Student: The target is a DUF3892 family protein, with this sequence: MSKWPDYVITAVRYDGDTIERVRVYEGDGEQLTDRQTRSRTAVMLSLFVQRDYCTAYQDGNGEWRKGADVETVDVDGTTYIRTDGNDIASDDLGELPDF

The starting nanobody is: QVQLVESGGGLVQAGGSLRLSCAASGRTDSIYYSGWYRQAPGKQRELVAAIISGGNTGTGDFVKGRFTISRGNAKNTVYLQMNSLSVEDTAVYYCAAILEGDLDVPDEGDDPFNYWGQGTQVTVSS

In silico complex, binder last:
Amino acid sequence: MSKWPDYVITAVRYDGDTIERVRVYEGDGEQLTDRQTRSRTAVMLSLFVQRDYCTAYQDGNGEWRKGADVETVDVDGTTYIRTDGNDIASDDLGELPDF
Amino acid sequence: QVQLVESGGGLVQAGGSLRLSCAASGRTDSIYYSGWYRQAPGKQRELVAAIISGGNTGTGDFVKGRFTISRGNAKNTVYLQMNSLSVEDTAVYYCAAILEGDLDVPDEGDDPFNYWGQGTQVTVSS
Repeated sequence: MSKWPDYVITAVRYDGDTIERVRVYEGDGEQLTDRQTRSRTAVMLSLFVQRDYCTAYQDGNGEWRKGADVETVDVDGTTYIRTDGNDIASDDLGELPDF
Repeated sequence: QVQLVESGGGLVQAGGSLRLSCAASGRTDSIYYSGWYRQAPGKQRELVAAIISGGNTGTGDFVKGRFTISRGNAKNTVYLQMNSLSVEDTAVYYCAAILEGDLDVPDEGDDPFNYWGQGTQVTVSS
């Protein structure tokens, strides 16, 4: 089993209640590579075509640790991106730094 | 840099099938994502099906495997096969694409998808 899913979000910029952009690494089995910036729509489409995302944080030694899986929830016909699965009409990727 | 033209729409009886085509021209080798959206009168545009350059696909839950997206051998045409159609599938269907170099473009106001076709009407009669 790979340690990382297809993509790993390490930072987020919000515009109000929704994601504007995320900082993403590609999962390459055991390592994170190819840092990119992706729009909200790019994340949504990746999830829609079954490419998986998780969040990650650095521990006290600077090593990346897996956070939470990224999911979508539907609230009154609008899809939101969340790590907690709650039916709340906003995006929420938990505690990630700004960038 | 890319133009998209839909075809294949029309009038069909409930239970029938249609196949939509989306022909791309221009810098088609840069397309990272292709998708089909639809918009029924008085409703918001909704994602129906999508395909990524690597071949993975997805479909909306509301079509329950009745619709299938695929790409032609030359990779410049994307198809939407629609089976077991019902009146709730009546809508204008749009082809859309995002290029690899535009994956970081923010969603500001209107939808940020780089390229859209003109739309093709699908009407399902009962």

Tutor: All structures and binding outcomes here are computed predictions, not measurements.

Student: Numbering each chain sequentially, the first trial changes the binder's phenylalanine 113 to methionine. What happens?

Tutor: Phe113, in CDR3, rests against Thr41 and Leu45 on the target's helix. Predicted binding is stronger with methionine, and the substitution is carried forward. Met113 has no steady contact itself, but the binder shifts: its Leu47 reaches target Met44 and its Ile98 reaches target Thr41 and Ala42, while some contacts with target Tyr7, Phe48 and Val49 are lost. A flexible chain replacing a rigid ring may let the surfaces settle differently.

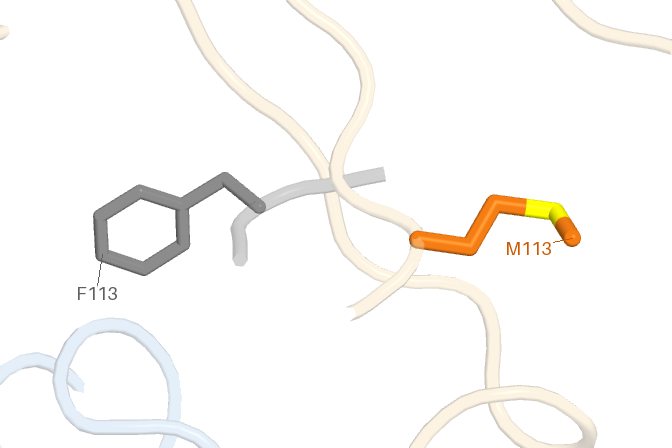
Phenylalanine 113 to methionine, with the old binder laid onto the new pose, the old side chain gray and the new orange; target residues, blue in close-ups, are too distant to appear. These views use one predicted model apiece and draw its polar contacts as dashes; some don't hold up in repeat predictions, and the text doesn't count them.

Student: What about serine 34 to isoleucine, in CDR1?

Tutor: Ser34 only grazes the target's Leu45. Predicted binding is essentially unchanged from the best design so far, so serine stays. Ile34 finds no lasting partner, and contacts gained elsewhere come with losses. An added hydrophobic group probably offers little unless it lies against the target.

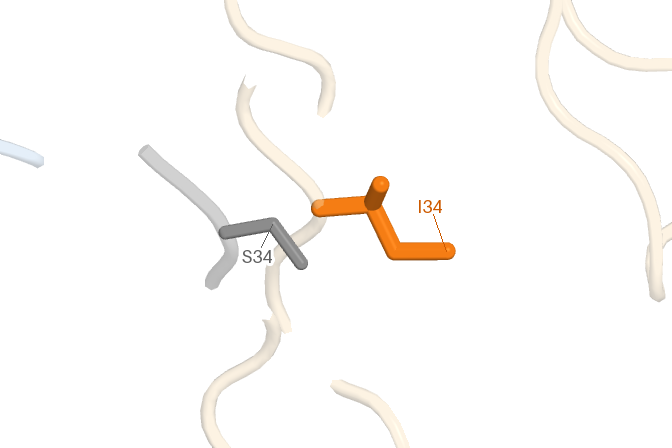
Serine 34 to isoleucine, with no target residue near enough to draw.

Student: And threonine 57 to serine, in CDR2?

Tutor: Thr57 lightly touches the target's Phe48 and Val49. The calculation has no real preference, and threonine remains. Serine brushes the same residues and target Gln50. It keeps the hydroxyl and drops a methyl group that apparently contributes little.

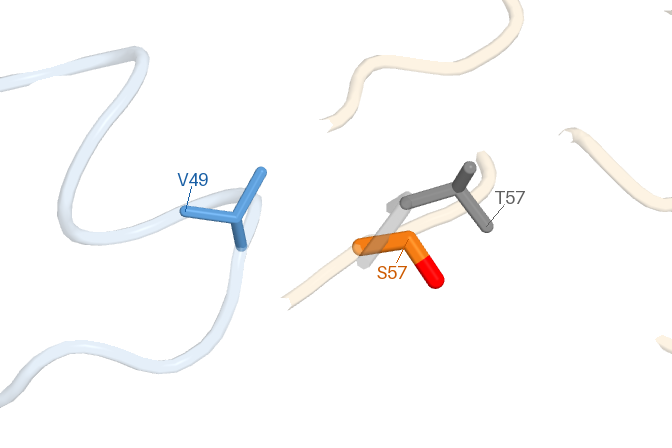
Threonine 57 to serine, beside target Val49.

Student: How does aspartate 107 to tyrosine fare?

Tutor: In the best design so far, this CDR3 aspartate forms salt bridges with the target's Arg23 and Arg35, hydrogen bonds with its Arg13 and Thr37, and lies against its Phe99. Predicted affinity stays about level, so aspartate is retained. Tyr107 holds no steady contact, but the binder repositions, and its Tyr32 and Tyr33 gain hydrogen bonds to target Tyr7 and the Ser46 backbone. These may compensate, or the salt bridges may matter less than they appear to.

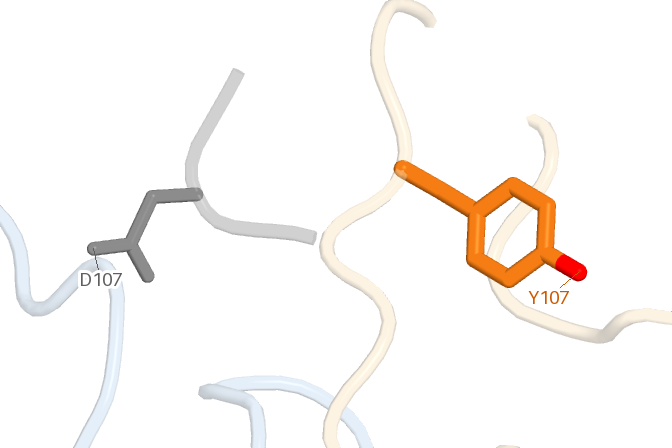
Aspartate 107 to tyrosine, with the old binder laid onto the new pose and no target residue in range.

Student: What does a charge reversal do, aspartate 111 to arginine?

Tutor: Asp111, in CDR3, sits near the target's Glu20, another negative charge. The reversal leaves predicted binding about the same and is not kept. Arg111 makes no stable contact, and the pose shifts. Removing a repulsion can help, but this one may be mild, and no salt bridge replaces it.

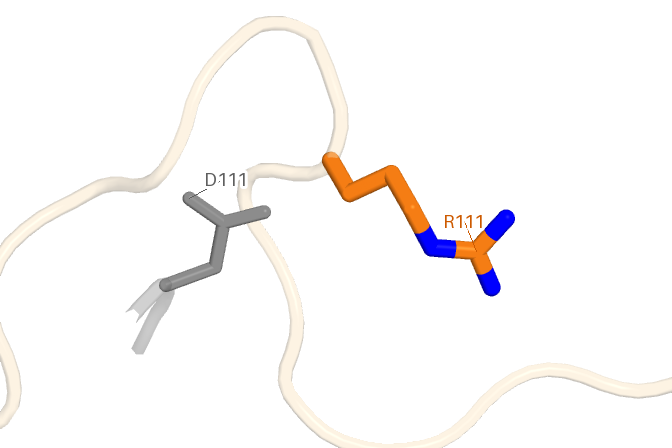
Aspartate 111 to arginine, with the old binder overlaid on the new pose and no target residue nearby.

Student: What comes of proline 106 to valine?

Tutor: The backbone of this CDR3 proline hydrogen bonds to the target's Arg21. Valine is expected to have little effect on affinity, so proline stays. The binder moves, and Val106 leans on target Glu20 instead. The loop seems able to trade one contact for another without needing proline's rigidity.

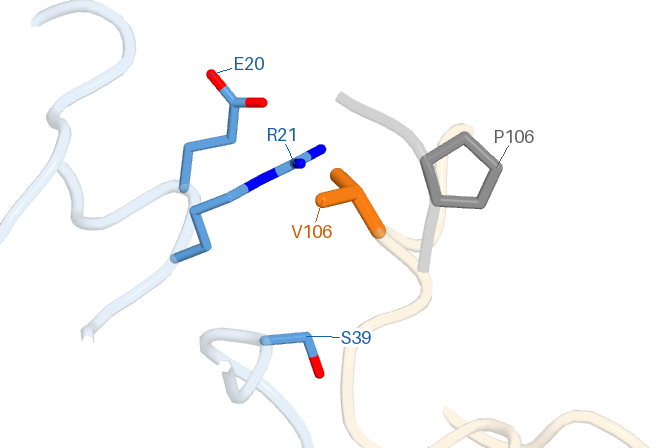
Proline 106 to valine near target Glu20, Arg21 and Ser39, with the old binder laid onto the new pose.

Student: Back in CDR1, what about tyrosine 33 to asparagine?

Tutor: Tyr33 lies against the target's Leu45 and Ser46 and hydrogen bonds to that serine. Predicted binding is much weaker, and tyrosine is retained. Asn33 scarcely reaches Leu45, and in the shifted pose the binder's Leu47 loses target Met44 and Leu45. Asparagine can form hydrogen bonds, but it probably lacks the reach and broad surface to cover this part of the helix.

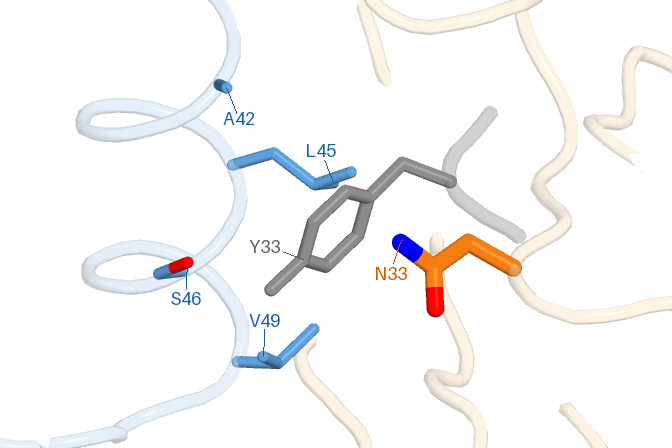
Tyrosine 33 to asparagine, with target Ala42, Leu45, Ser46 and Val49.

Student: And leucine 103 to tyrosine?

Tutor: Leu103, in CDR3, makes glancing contact with the target's Gln36, Thr37, Arg38 and Ala42. Predicted affinity decreases, so leucine stays. Tyr103 brushes only Arg38, and the binder's Leu47 comes away from target Met44 and Leu45. The larger ring may fit poorly where the target's strand meets its helix, disturbing packing farther along.

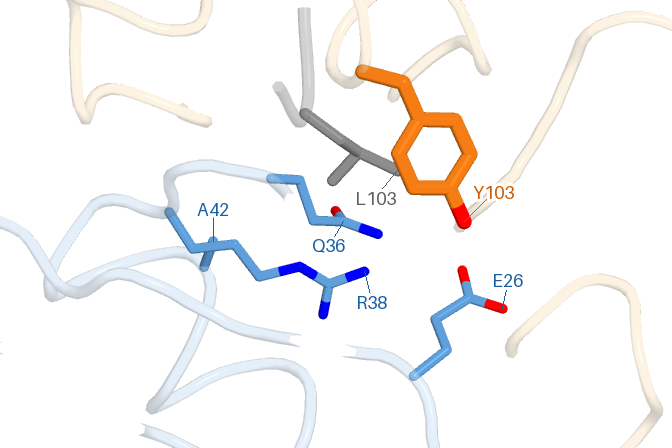
Leucine 103 to tyrosine, with target Glu26, Gln36, Arg38 and Ala42.

Student: What happens with tyrosine 33 to lysine?

Tutor: This again replaces the ring that covers the target's Leu45 and Ser46 and the hydrogen bond to Ser46. Lysine is strongly disfavored by the calculation and is dropped. The variant cannot be placed reliably on the target, so there are no new contacts to interpret. Together with asparagine, it suggests that neither a small polar group nor a long charged chain can stand in for tyrosine.

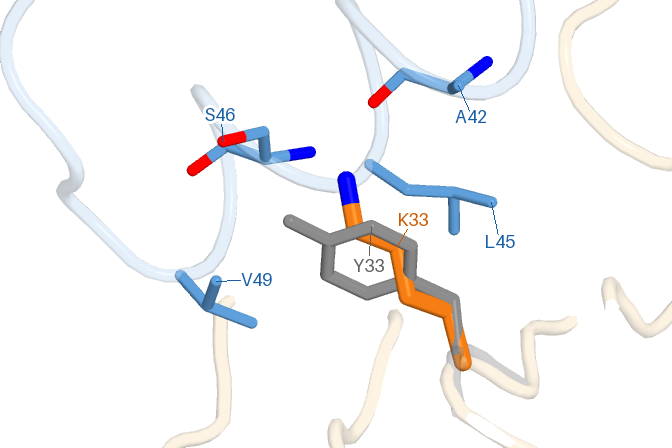
Tyrosine 33 to lysine, laid onto the earlier design's pose beside target Ala42, Leu45, Ser46 and Val49.

Student: How about aspartate 107 to proline?

Tutor: Asp107 still pairs with the target's Arg23 and Arg35 and contacts its Arg13, Thr37 and Phe99. Predicted binding is effectively unchanged, and aspartate remains. Pro107 just skims target Thr41, while the binder regains contacts with target Tyr7, Phe48 and Val49. Since two very different replacements are tolerated, the negative charge here looks dispensable.

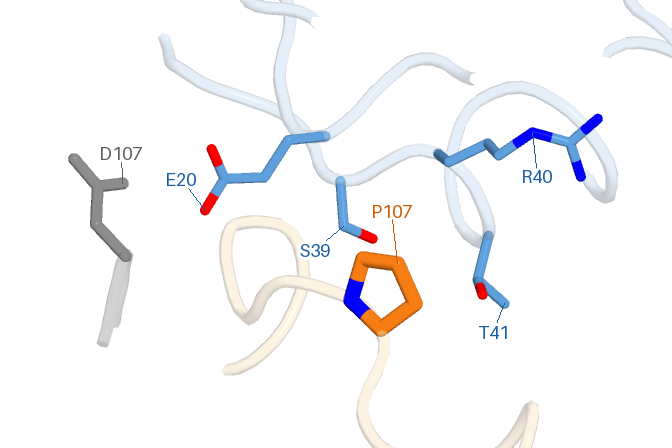
Aspartate 107 to proline near target Glu20, Ser39, Arg40 and Thr41, with the old binder laid onto the new pose.

Student: What does glycine 109 to isoleucine do?

Tutor: Gly109, in CDR3, is in marginal contact with the target's Arg21. This substitution is expected to reduce affinity and is not kept. Ile109 gains a backbone hydrogen bond to Arg21, but the binder's Val105 loses target Thr37, and its Asp107 loses target Arg13 and Phe99. Glycine allows backbone shapes that branched isoleucine resists, so the cost may lie in the loop's conformation.

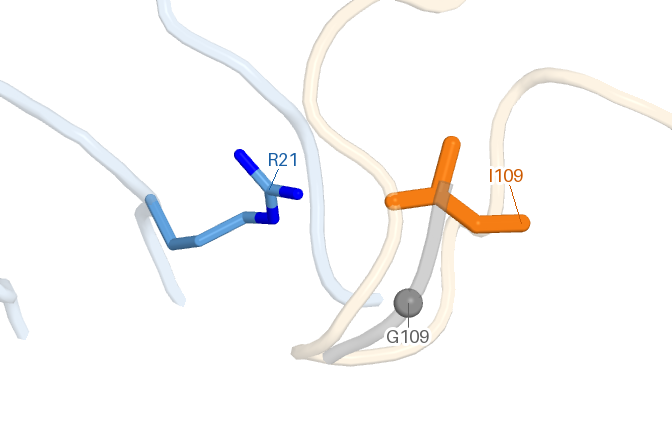
Glycine 109 to isoleucine, beside target Arg21.

Student: In CDR2, what about asparagine 56 to arginine?

Tutor: Asn56 only just reaches the target's Val49 and Arg51. Predicted affinity increases, and Arg56 joins Met113 in the best design so far. The arginine hydrogen bonds to the backbone of target Gln50, just past the helix. Its longer reach may outweigh both the nearby positive charge of target Arg51 and the loss of CDR3 contacts with target Arg21 and Thr41.

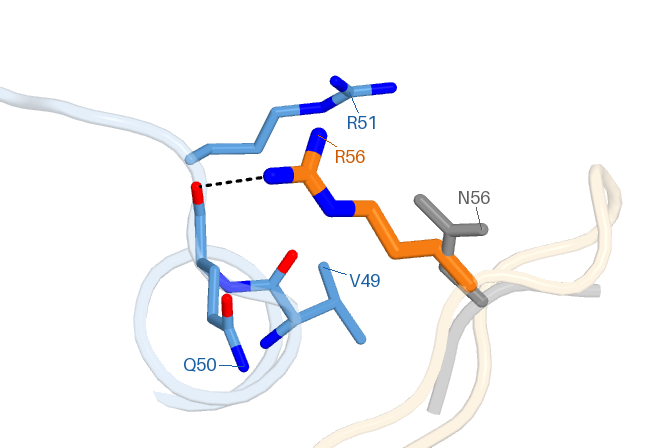
Asparagine 56 to arginine, with target Val49, Gln50 and Arg51.

Student: And isoleucine 52 to serine, in the same loop?

Tutor: Ile52 sits against the target's Val49. Predicted binding is improved, so Ser52 is carried forward too. Serine hardly touches Val49, but the binder's Leu103 now meets target Arg38, and the backbone of its Pro112 hydrogen bonds to target Thr41. Meanwhile, the binder's Tyr33 and Arg56 lose their hydrogen bonds to target Ser46 and Gln50. A smaller side chain may let CDR3 seat better, though these mixed changes do not settle the cause.

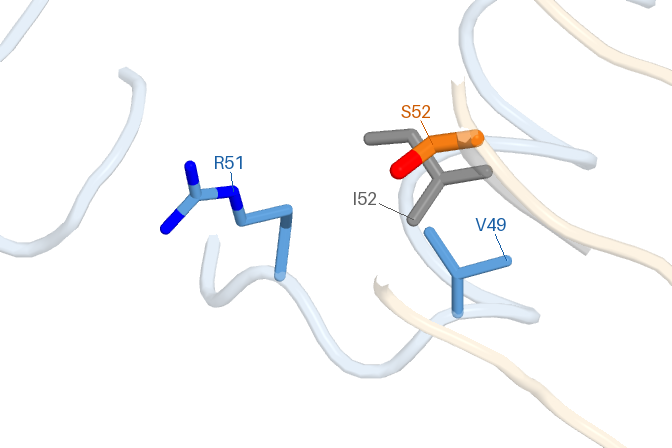
Isoleucine 52 to serine, with target Val49 and Arg51.

Student: What follows from isoleucine 98 to leucine?

Tutor: Ile98, in CDR3, now has only a faint contact with the target's Leu45. The calculation rates the two about equally, and isoleucine stays. Leu98 rests on target Ala42, while the binder's Pro106 loses its packing against target Arg21, plausibly an even exchange.

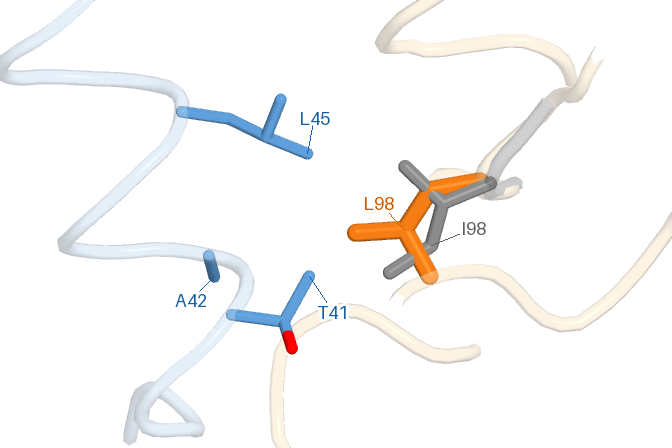
Isoleucine 98 to leucine, with target Thr41, Ala42 and Leu45.

Student: How does proline 112 to lysine compare?

Tutor: Pro112, also in CDR3, hydrogen bonds through its backbone to the target's Thr41. Predicted affinity holds steady, so proline remains. Lysine keeps that bond, which probably explains the tolerance, since a backbone contact need not depend on the side chain.

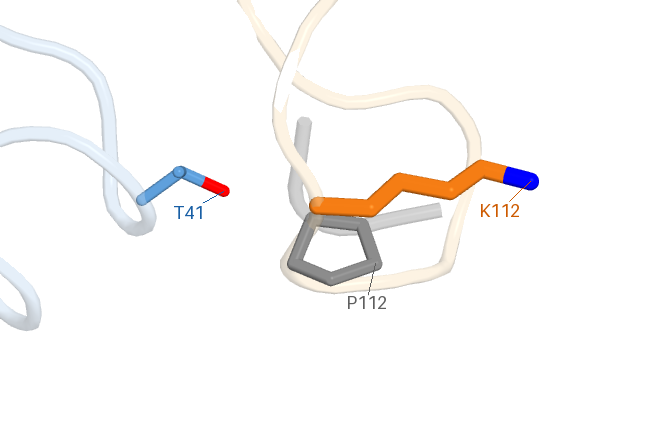
Proline 112 to lysine, beside target Thr41.

Student: What about threonine 59 to tyrosine?

Tutor: Thr59, in CDR2, lies at the fringe of the target's Phe48. No appreciable change in binding is predicted, and threonine is kept. Two aromatic rings can stack, but Tyr59 also only grazes Phe48, so its extra surface seems to go unused.

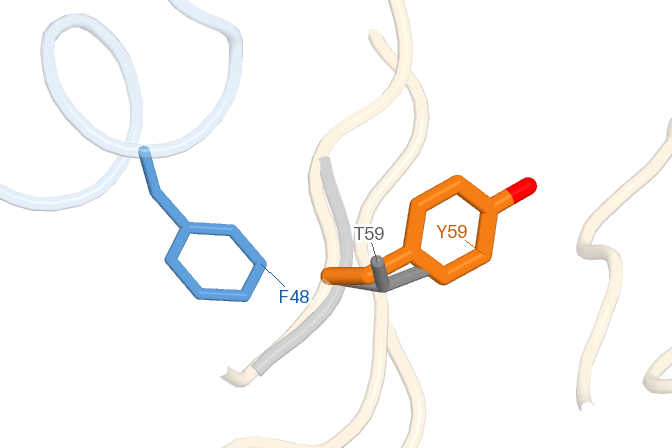
Threonine 59 to tyrosine, beside target Phe48.

Student: And valine 105 to histidine?

Tutor: Val105, in CDR3, brushes the target's Ser39. Predicted binding is about the same, so valine stays. Histidine makes the same light contact, suggesting a permissive position. As in the previous two trials, the binder's Arg56 recovers its hydrogen bond to target Gln50 without evident benefit, so that bond alone is unlikely to explain arginine's advantage.

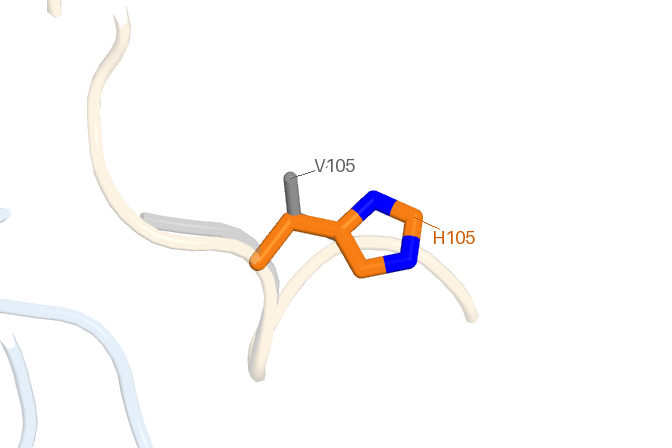
Valine 105 to histidine, with no target residue close enough to show.

Student: Which design is best overall?

Tutor: It combines phenylalanine 113 to methionine, asparagine 56 to arginine and isoleucine 52 to serine. Its predicted binding is much stronger than that of the starting nanobody, and its interface is modelled with confidence.

Its sequence is: QVQLVESGGGLVQAGGSLRLSCAASGRTDSIYYSGWYRQAPGKQRELVAAISSGGRTGTGDFVKGRFTISRGNAKNTVYLQMNSLSVEDTAVYYCAAILEGDLDVPDEGDDPMNYWGQGTQVTVSS

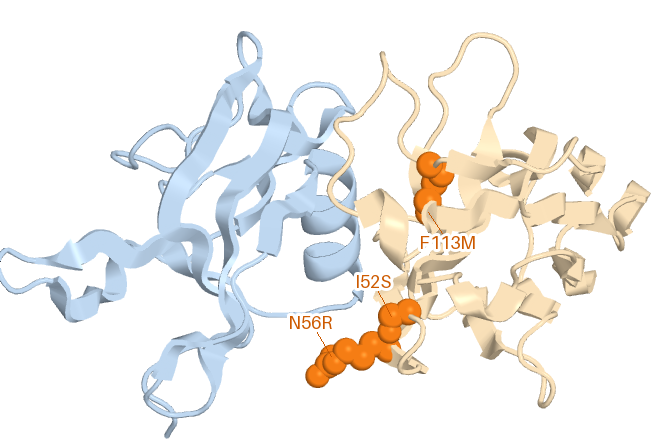
The whole final complex, with the target pale blue, the binder pale orange and the side chains that differ from the start as orange spheres.

Student: So what does this target want from a binder?

Tutor: The predictions favor covering its helix with aromatic and nonpolar side chains. The clearest preference is for the binder's Tyr33 over target Leu45 and Ser46. In the final model, the binder's framework Leu47 and CDR2 Ala50 meet target Phe48, and its Met113, preferred to phenylalanine, lies against target Leu45. At the helix's far end, the calculation favors a small serine at binder position 52 and a long arginine at 56, reaching target Val49 and Arg51.

CDR3 holds the adjoining strand and the start of the helix. Its Leu103 fits against target Arg38 and Ala42 and pairs backbone to backbone with target Ser39. Its Asp107 and Pro112 hydrogen bond to target Thr41, although both positions tolerate the replacements tried.

The predictions argue most strongly against asparagine or lysine at binder position 33, and also against a bulky tyrosine at 103 or isoleucine in place of Gly109. Larger side chains at the lightly touching positions 34, 59 and 105 bring no predicted gain.